Researcher: The target is creatininase from Alphaproteobacteria.

Target sequence: MKGVWLEDLTSSEARGRFDRGDAVVIPVASAGSQGADLPLGAGAMIARALGQRLIERLPVVVAPIVSFGGQWIQAETFRQILCEVVDAFRAQGVTRVVLLEAGLSTERRLEGPSGVLVLRVQDVPGGLIDRLRSGSTVEHETSMVLALAPRSVRPAASAGVGDPSHATAFKGERLLAAWSDALAAMLTAEWPQLDA

Starting minibinder: MSKESKKVLKEALEDFKNYKKDEILKEAKDKEEAFDMIAGYMEKQVFESGNEEALHELLQVLLKVHKEMKEGDTKEKVVERFIEEIEKL

Folding the sequences together gives this model.
Amino acid sequence: MKGVWLEDLTSSEARGRFDRGDAVVIPVASAGSQGADLPLGAGAMIARALGQRLIERLPVVVAPIVSFGGQWIQAETFRQILCEVVDAFRAQGVTRVVLLEAGLSTERRLEGPSGVLVLRVQDVPGGLIDRLRSGSTVEHETSMVLALAPRSVRPAASAGVGDPSHATAFKGERLLAAWSDALAAMLTAEWPQLDA
Amino acid sequence: MSKESKKVLKEALEDFKNYKKDEILKEAKDKEEAFDMIAGYMEKQVFESGNEEALHELLQVLLKVHKEMKEGDTKEKVVERFIEEIEKL
């Protein structure tokens, strides 16, 4: 695999990757979901899966997921946490830093640090749309969790937001593949050196 | 794949052939809609069995069949290909 999880590296191994110019990807997830059948960690699960797929394709170092975005803490506090994380990487010589917002919620969008590239899964256009049928955010999120950890999908005692009844693991895998393709393309468009 | 998982898939396939196949062939507009109806029905049946290995294997079959679909294929061809791939297991 071309990339790696930061948490799997020693400090000297991390130094080596920073010095050769690997991009640092910081996954960001809310500790919640829109679907009543989904665990609160569904967004983090999706972010980890997308991070793993980027690792397989590009010389990236994927940081631990930064959670609690959205409704759990104040937006400005969360933005400051992200600023401090980005600054810490920059202090170690990392110049290619990106935030990956993997949540599908449209209610509270991440406000990233000024001047930092943010890739948002819900905003990916073009080819990804052509690979998808119709469906709601809940259907898409449920479909991805069915592909990743089907036992995590459990019938709710009461109706939730949206209709997951058309979710399938097959749709989920196609979404994960299409988003990982689009994210890899966006990263190499921003930093062509990653495609060397 | 375990003997139990294979049995789950083969039983789900027989149920599909008996109770869903004809509906799909009648109601689906094209091969893509037929495929979506196959995936939805089969995943529900296999998920309800509680056999996670069987569900994973079903996903691999579905991905293979979809990858192999051609622009000119009919919905009948897609149904046939799906049945064929499960029967090979």
């Amino acid at each position: 695999m071309k990339g790696v999880w930061l948490e799997d590296l020693t400090s000297s191994e991390a130094r080596g990757r920073f010095d050769r110019g690997d991009a640092v990807v910081i996954p960001v997830a809310s500790a919640g979901s829109q679907g009543a059948d989904l665990p609160l960690g569904a967004g983090a699960m999706i972010a980890r899966a997308l991070g793993q797929r980027l690792i397989e394709r590009l010389p990236v170092v994927v940081a631990p997921i930064v959670s609690f975005g959205g409704q759990w803490i104040q937006a400005e506090t969360f933005r400051q946490i992200l600023c401090e994380v980005v600054d810490a990487f920059r202090a170690q010589g990392v110049t290619r830093v990106v935030l990956l917002e993997a949540g599908l919620s449209t209610e509270r969008r991440l406000e990233g640090p000024s001047g930092v590239l943010v890739l948002r899964v819900q905003d990916v256009p073009g080819g990804l749309i052509d690979r998808l049928r119709s469906g709601s955010t809940v259907e898409h999120e449920t479909s991805m969790v069915l592909a990743l950890a089907p036992r995590s999908v459990r019938p709710a005692a009461s109706a939730g937001v949206g209709d997951p009844s058309h979710a399938t693991a097959f749709k989920g895998e196609r979404l994960l593949a299409a988003w990982s393709d689009a994210l890899a393309a966006m990263l190499t468009a921003e930093w062509p050196q990653l495609d060397a | 794949m375990s003997k139990e998982s294979k049995k789950v898939l083969k039983e789900a396939l027989e149920d599909f052939k008996n109770y869903k196949k004809d509906e799909i062939l009648k109601e689906a507009k094209d091969k893509e809609e037929a495929f979506d109806m196959i995936a939805g029905y089969m995943e529900k049946q296999v998920f309800e069995s509680g056999n996670e290995e069987a569900l994973h294997e079903l996903l691999q079959v579905l991905l293979k069949v979809h990858k192999e679909m051609k622009e000119g294929d009919t919905k009948e061809k897609v149904v046939e290909r799906f049945i064929e791939e499960i029967e090979k297991l």

Modeller: All structures and outcomes here are computed predictions, not measurements from an assay.

Researcher: Rank the binder substitution glutamate 43 to aspartate against the starting design. Which binds more strongly?

Modeller: Glu43, in helix 2, rests against the target's Thr168 and Ala169 and hydrogen-bonds to the backbone of Ala169 and Phe170. The starting design is predicted to bind far more strongly and remains the current lead. The variant cannot be placed reliably on the target. Aspartate keeps the charge but is one carbon shorter, so it probably cannot reach that backbone.

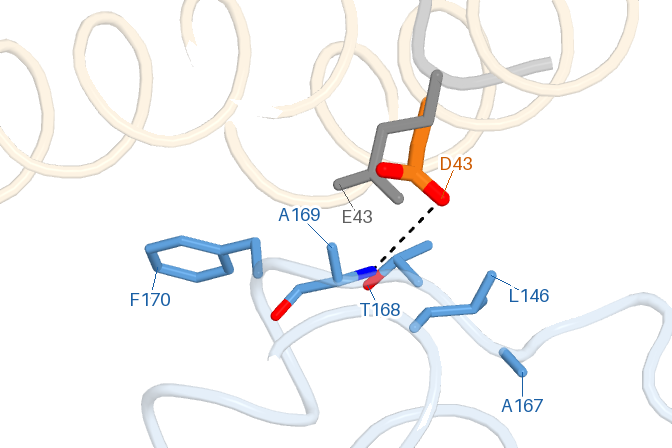
Glutamate 43 to aspartate, with the old side chain gray, the new one orange, and target Leu146 and Ala167 through Phe170 blue. Throughout, dashed lines are the polar contacts of just the one model drawn; some don't hold up in repeat predictions, and the text doesn't count them.

Researcher: Is leucine 63 to valine likely to make the binder stickier?

Modeller: Leu63, in helix 3, touches the target's Phe170 and Glu173. No, the variant is predicted to be far less sticky. No dependable binding arrangement emerges. Valine is shorter and less suited to helices, so it may cover the target's ring poorly.

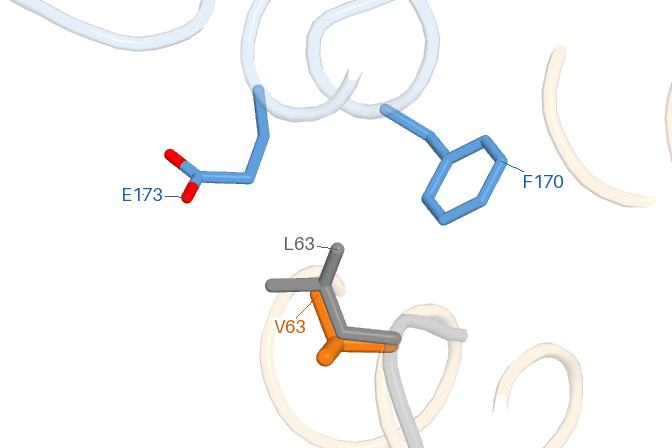
Leucine 63 to valine, with target Phe170 and Glu173.

Researcher: Should glutamate 32 to arginine be considered a gain-of-binding variant?

Modeller: Glu32, in helix 2, has no consistent target contact in the current lead. No, the prediction is a large loss of binding. The variant's placement is uncertain, and the contacts don't explain why, though reversing the charge might create repulsion from target arginines.

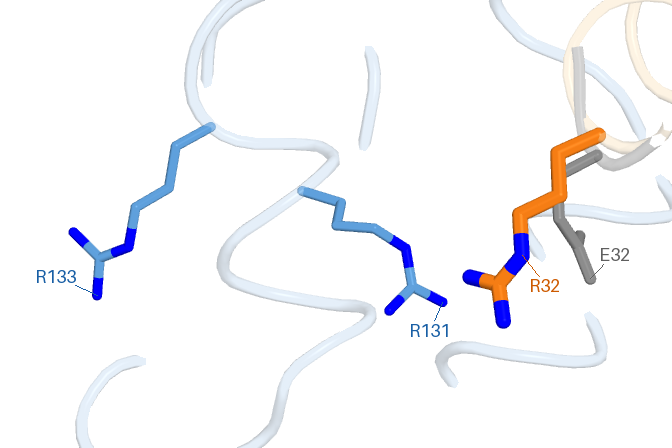
Glutamate 32 to arginine, with target Arg131 and Arg133.

Researcher: I need a binder at least as good as the current lead. Does leucine 59 to serine clear that bar?

Modeller: Leu59, in helix 3, lies against the target's Ala169 and Phe170. No, predicted binding falls far short. The variant finds no convincing position on the target. Small, polar serine probably cannot replace leucine's hydrophobic packing.

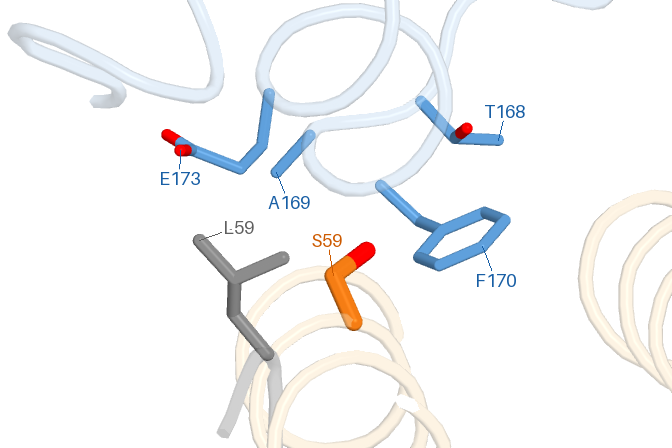
Leucine 59 to serine, with target Thr168, Ala169, Phe170 and Glu173.

Researcher: Give a verdict on glutamate 43 to leucine: tighter, looser or the same?

Modeller: Glu43 is the binder residue that hydrogen-bonds to the target backbone at Ala169 and Phe170. Far looser, by prediction. The complex is again poorly defined. Leucine's side chain cannot form hydrogen bonds, so this and the aspartate variant suggest the position needs both reach and a polar tip.

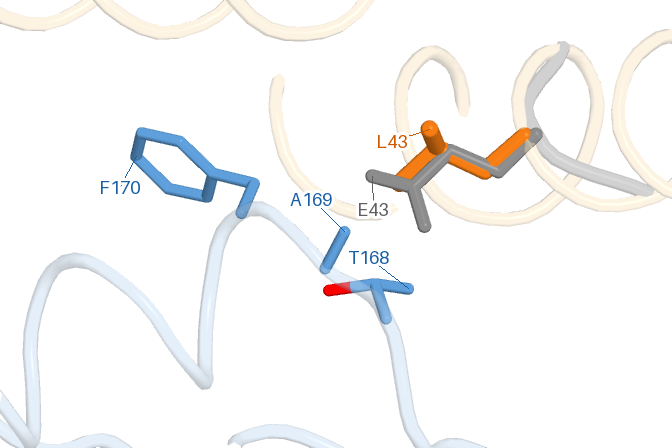
Glutamate 43 to leucine, overlaid on the earlier design's pose, with target Thr168, Ala169 and Phe170.

Researcher: How does leucine 55 to aspartate rank against the current lead?

Modeller: Leu55, in helix 3, touches the target's Pro150. The variant is predicted to bind more strongly and becomes the current lead. Asp55 keeps that contact and adds a salt bridge to target Arg151, the likely source of the gain. Binder Phe47 moves from Pro150 to Arg151, adding a backbone hydrogen bond, while binder His56 meets Pro150 and binder Leu62 loses touch with target Phe170.

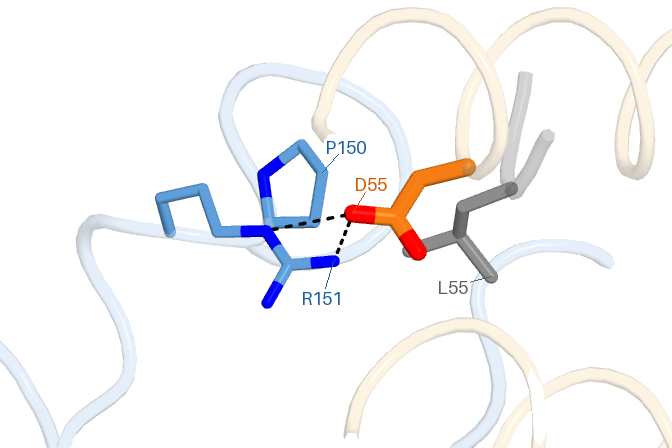
Leucine 55 to aspartate, with target Pro150 and Arg151.

Researcher: Would phenylalanine 35 to leucine make the binder stickier?

Modeller: Phe35, in helix 2, sits against the target's Phe170. Yes, the variant is predicted to be far stickier and becomes the current lead, carrying Asp55 along. Leu35 still touches Phe170. Binder Ala39 now meets target Thr168 and Phe170, and binder Asp36 forms a salt bridge with target Arg174, although binder His56 and Leu59 lose contact with target Pro150 and Ala147, respectively. The smaller side chain may let helix 2 settle closer.

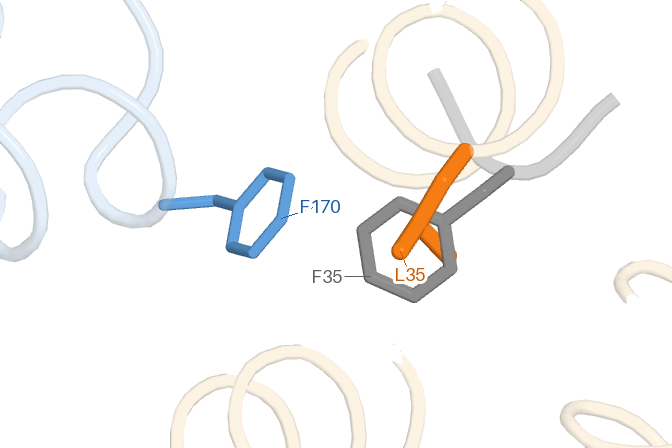
Phenylalanine 35 to leucine, with target Phe170.

Researcher: Does isoleucine 86 to valine count as a gain of binding?

Modeller: Ile86, in helix 4, makes no lasting contact with the target. No, the predicted effect is neutral, so Ile86 stays. Valine makes no such contact either, and the fold probably tolerates one less carbon.

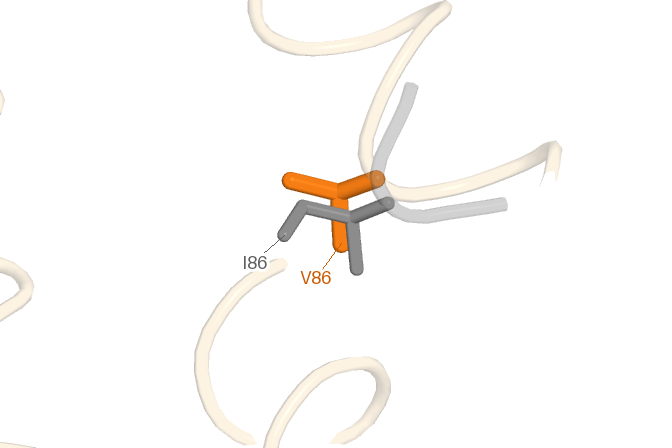
Isoleucine 86 to valine, with no target residue close enough to draw.

Researcher: Is aspartate 15 to asparagine at least as good as the current lead?

Modeller: Asp15, in helix 1, has no regular partner on the target. Yes, predicted binding about matches, but the current lead stays. Asn15 also lacks a partner, so this charge seems to matter little.

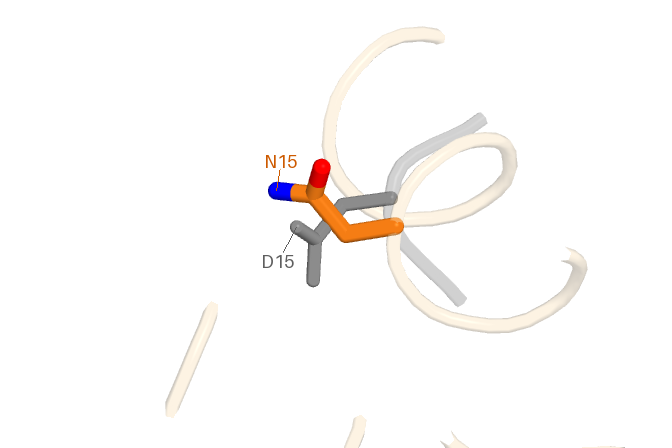
Aspartate 15 to asparagine, with no target residue near enough to show.

Researcher: Tighter, looser or the same for leucine 63 to aspartate?

Modeller: Binder Leu63 still leans on the target's Phe170 and Glu173. Binding is predicted to be far looser. Asp63 puts a negative charge beside Glu173, and binder Ala39 loses target Thr168. Repulsion probably compounds the loss of hydrophobic bulk, which the valine variant also suggests is important here.

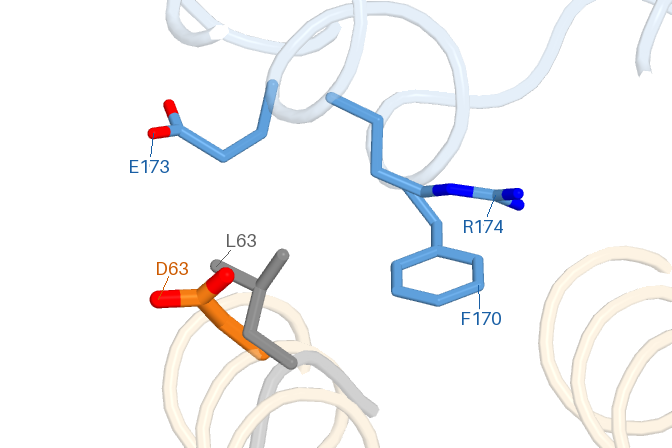
Leucine 63 to aspartate, with target Phe170, Glu173 and Arg174.

Researcher: Which binds more strongly, leucine 35 to methionine or the current lead?

Modeller: Binder Leu35 contacts the target's Phe170. Neither; they are predicted to be about equivalent, so Leu35 stays. Met35 touches the same ring. Both side chains may fit here more easily than bulky, rigid phenylalanine.

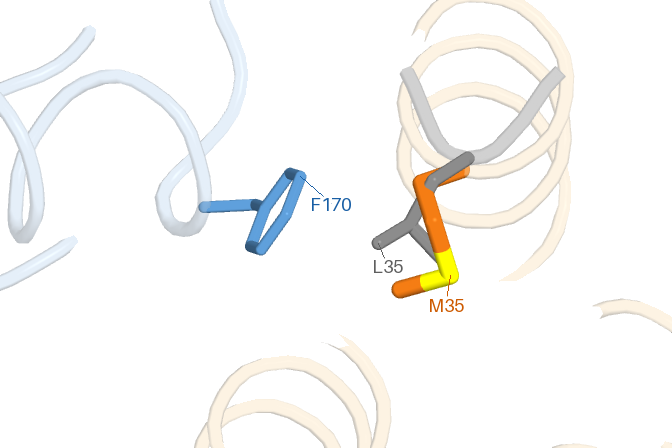
Leucine 35 to methionine, with target Phe170.

Researcher: Is the binder likely to be stickier with glutamate 52 to isoleucine?

Modeller: Glu52, in helix 3, lies along the target's Arg151. No, it is expected to be far less sticky. Ile52 holds no persistent target contact, and the binder shifts position. A long, acidic side chain probably suits the positive arginine better than a branched hydrocarbon does.

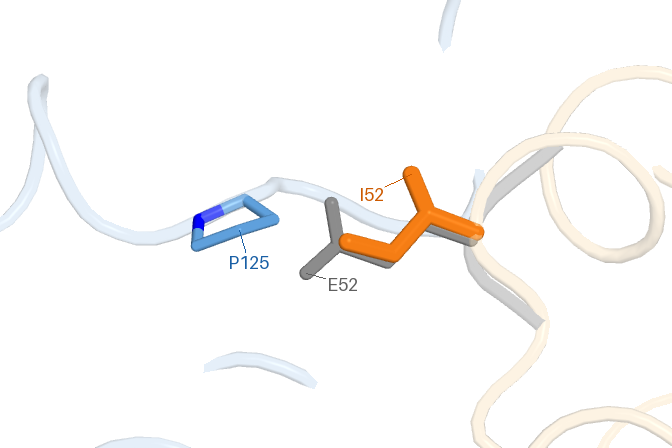
Glutamate 52 to isoleucine, with the old binder overlaid on the new pose and target Pro125 drawn.

Researcher: Is phenylalanine 47 to glutamine a gain-of-binding variant?

Modeller: Phe47, in helix 2, touches the target's Pro150 and Arg151 and has a backbone hydrogen bond to Arg151. No, predicted binding is about unchanged, and Phe47 stays. Gln47 loses the packing but keeps the hydrogen bond, suggesting the ring is dispensable.

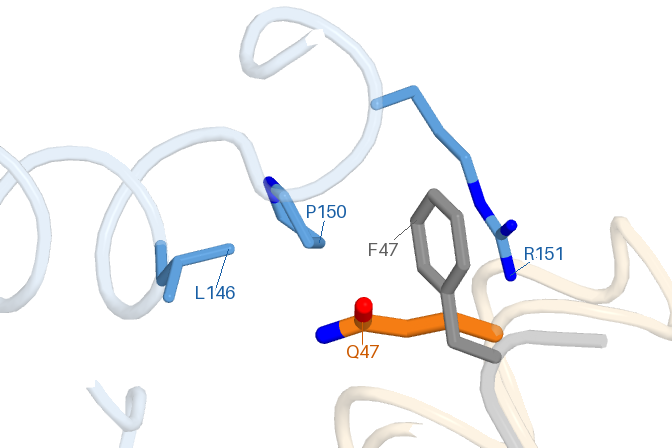
Phenylalanine 47 to glutamine, with target Leu146, Pro150 and Arg151.

Researcher: Does leucine 62 to alanine clear the bar set by the current lead?

Modeller: Leu62, in helix 3, touches the target's Phe170 in the current lead. No, predicted binding falls short. Ala62 still reaches the ring, but binder Ala39 loses target Thr168. A lone methyl group probably buries less of the ring than leucine does.

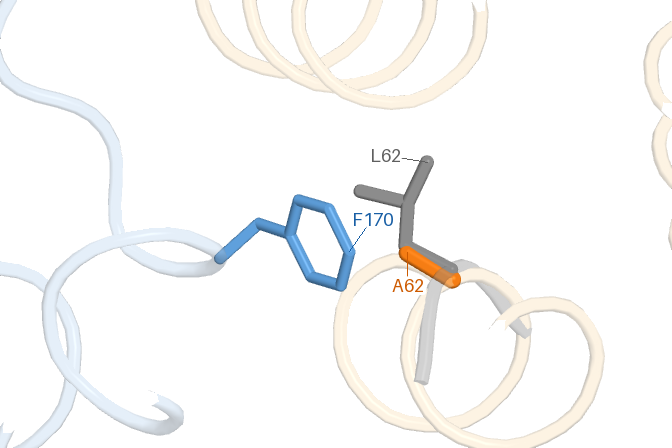
Leucine 62 to alanine, with target Phe170.

Researcher: What is the verdict on aspartate 55 to glutamate: tighter, looser or the same?

Modeller: Binder Asp55 forms a salt bridge with the target's Arg151. About the same, by prediction, so Asp55 stays. Glu55 keeps the bridge and binder Glu52 forms one too, while binder Phe47 trades its packing and hydrogen bond with Arg151 for contact with target Leu146. Charge seems to matter more than length here.

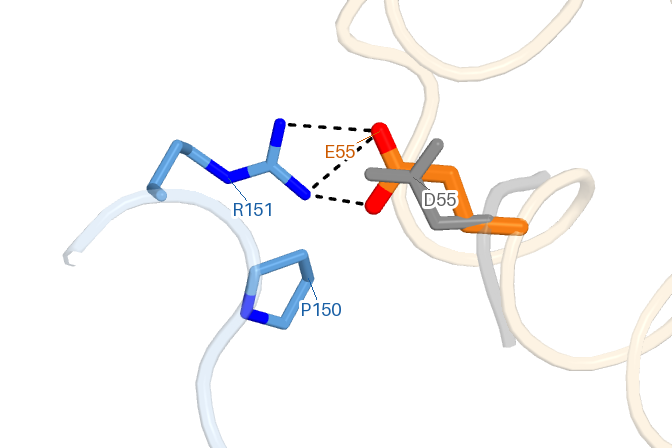
Aspartate 55 to glutamate, with target Pro150 and Arg151.

Researcher: Which design ranks best overall?

Modeller: The one combining leucine 55 to aspartate with phenylalanine 35 to leucine. It is predicted to bind far more strongly than the start, with a confidently modelled interface.

Final sequence: MSKESKKVLKEALEDFKNYKKDEILKEAKDKEEALDMIAGYMEKQVFESGNEEADHELLQVLLKVHKEMKEGDTKEKVVERFIEEIEKL

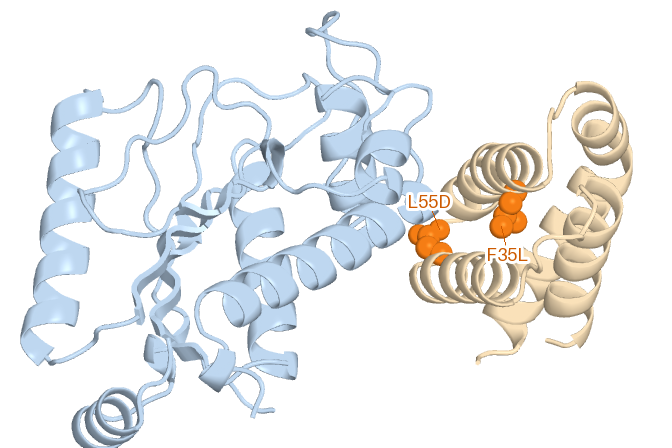
The whole final complex, with the target pale blue, the binder pale orange and side chains that differ from the start as orange spheres.

Researcher: What does this target want from a binder?

Modeller: The predictions favor a largely hydrophobic pocket around target Phe170, formed by binder Leu35, Ala39, Leu59, Leu62, Leu63 and His66. Leucine or methionine suits position 35 better than phenylalanine. Beside this pocket, binder Glu43 appears to need both its length and its polar tip to reach the target backbone.

They also favor acidic side chains facing the target's arginines. Binder Glu52 and either aspartate or glutamate at 55 meet Arg151. Binder Glu32 and Asp36 form salt bridges with Arg174 in the final design, though no variant tests Asp36. Binder positions 15, 47 and 86 tolerate the substitutions tried.

The predictions argue against shrinking the binder's leucines at 59, 62 and 63, placing a negative charge beside target Glu173, shortening binder Glu43, making position 43 or 52 hydrophobic, or reversing the charge at 32.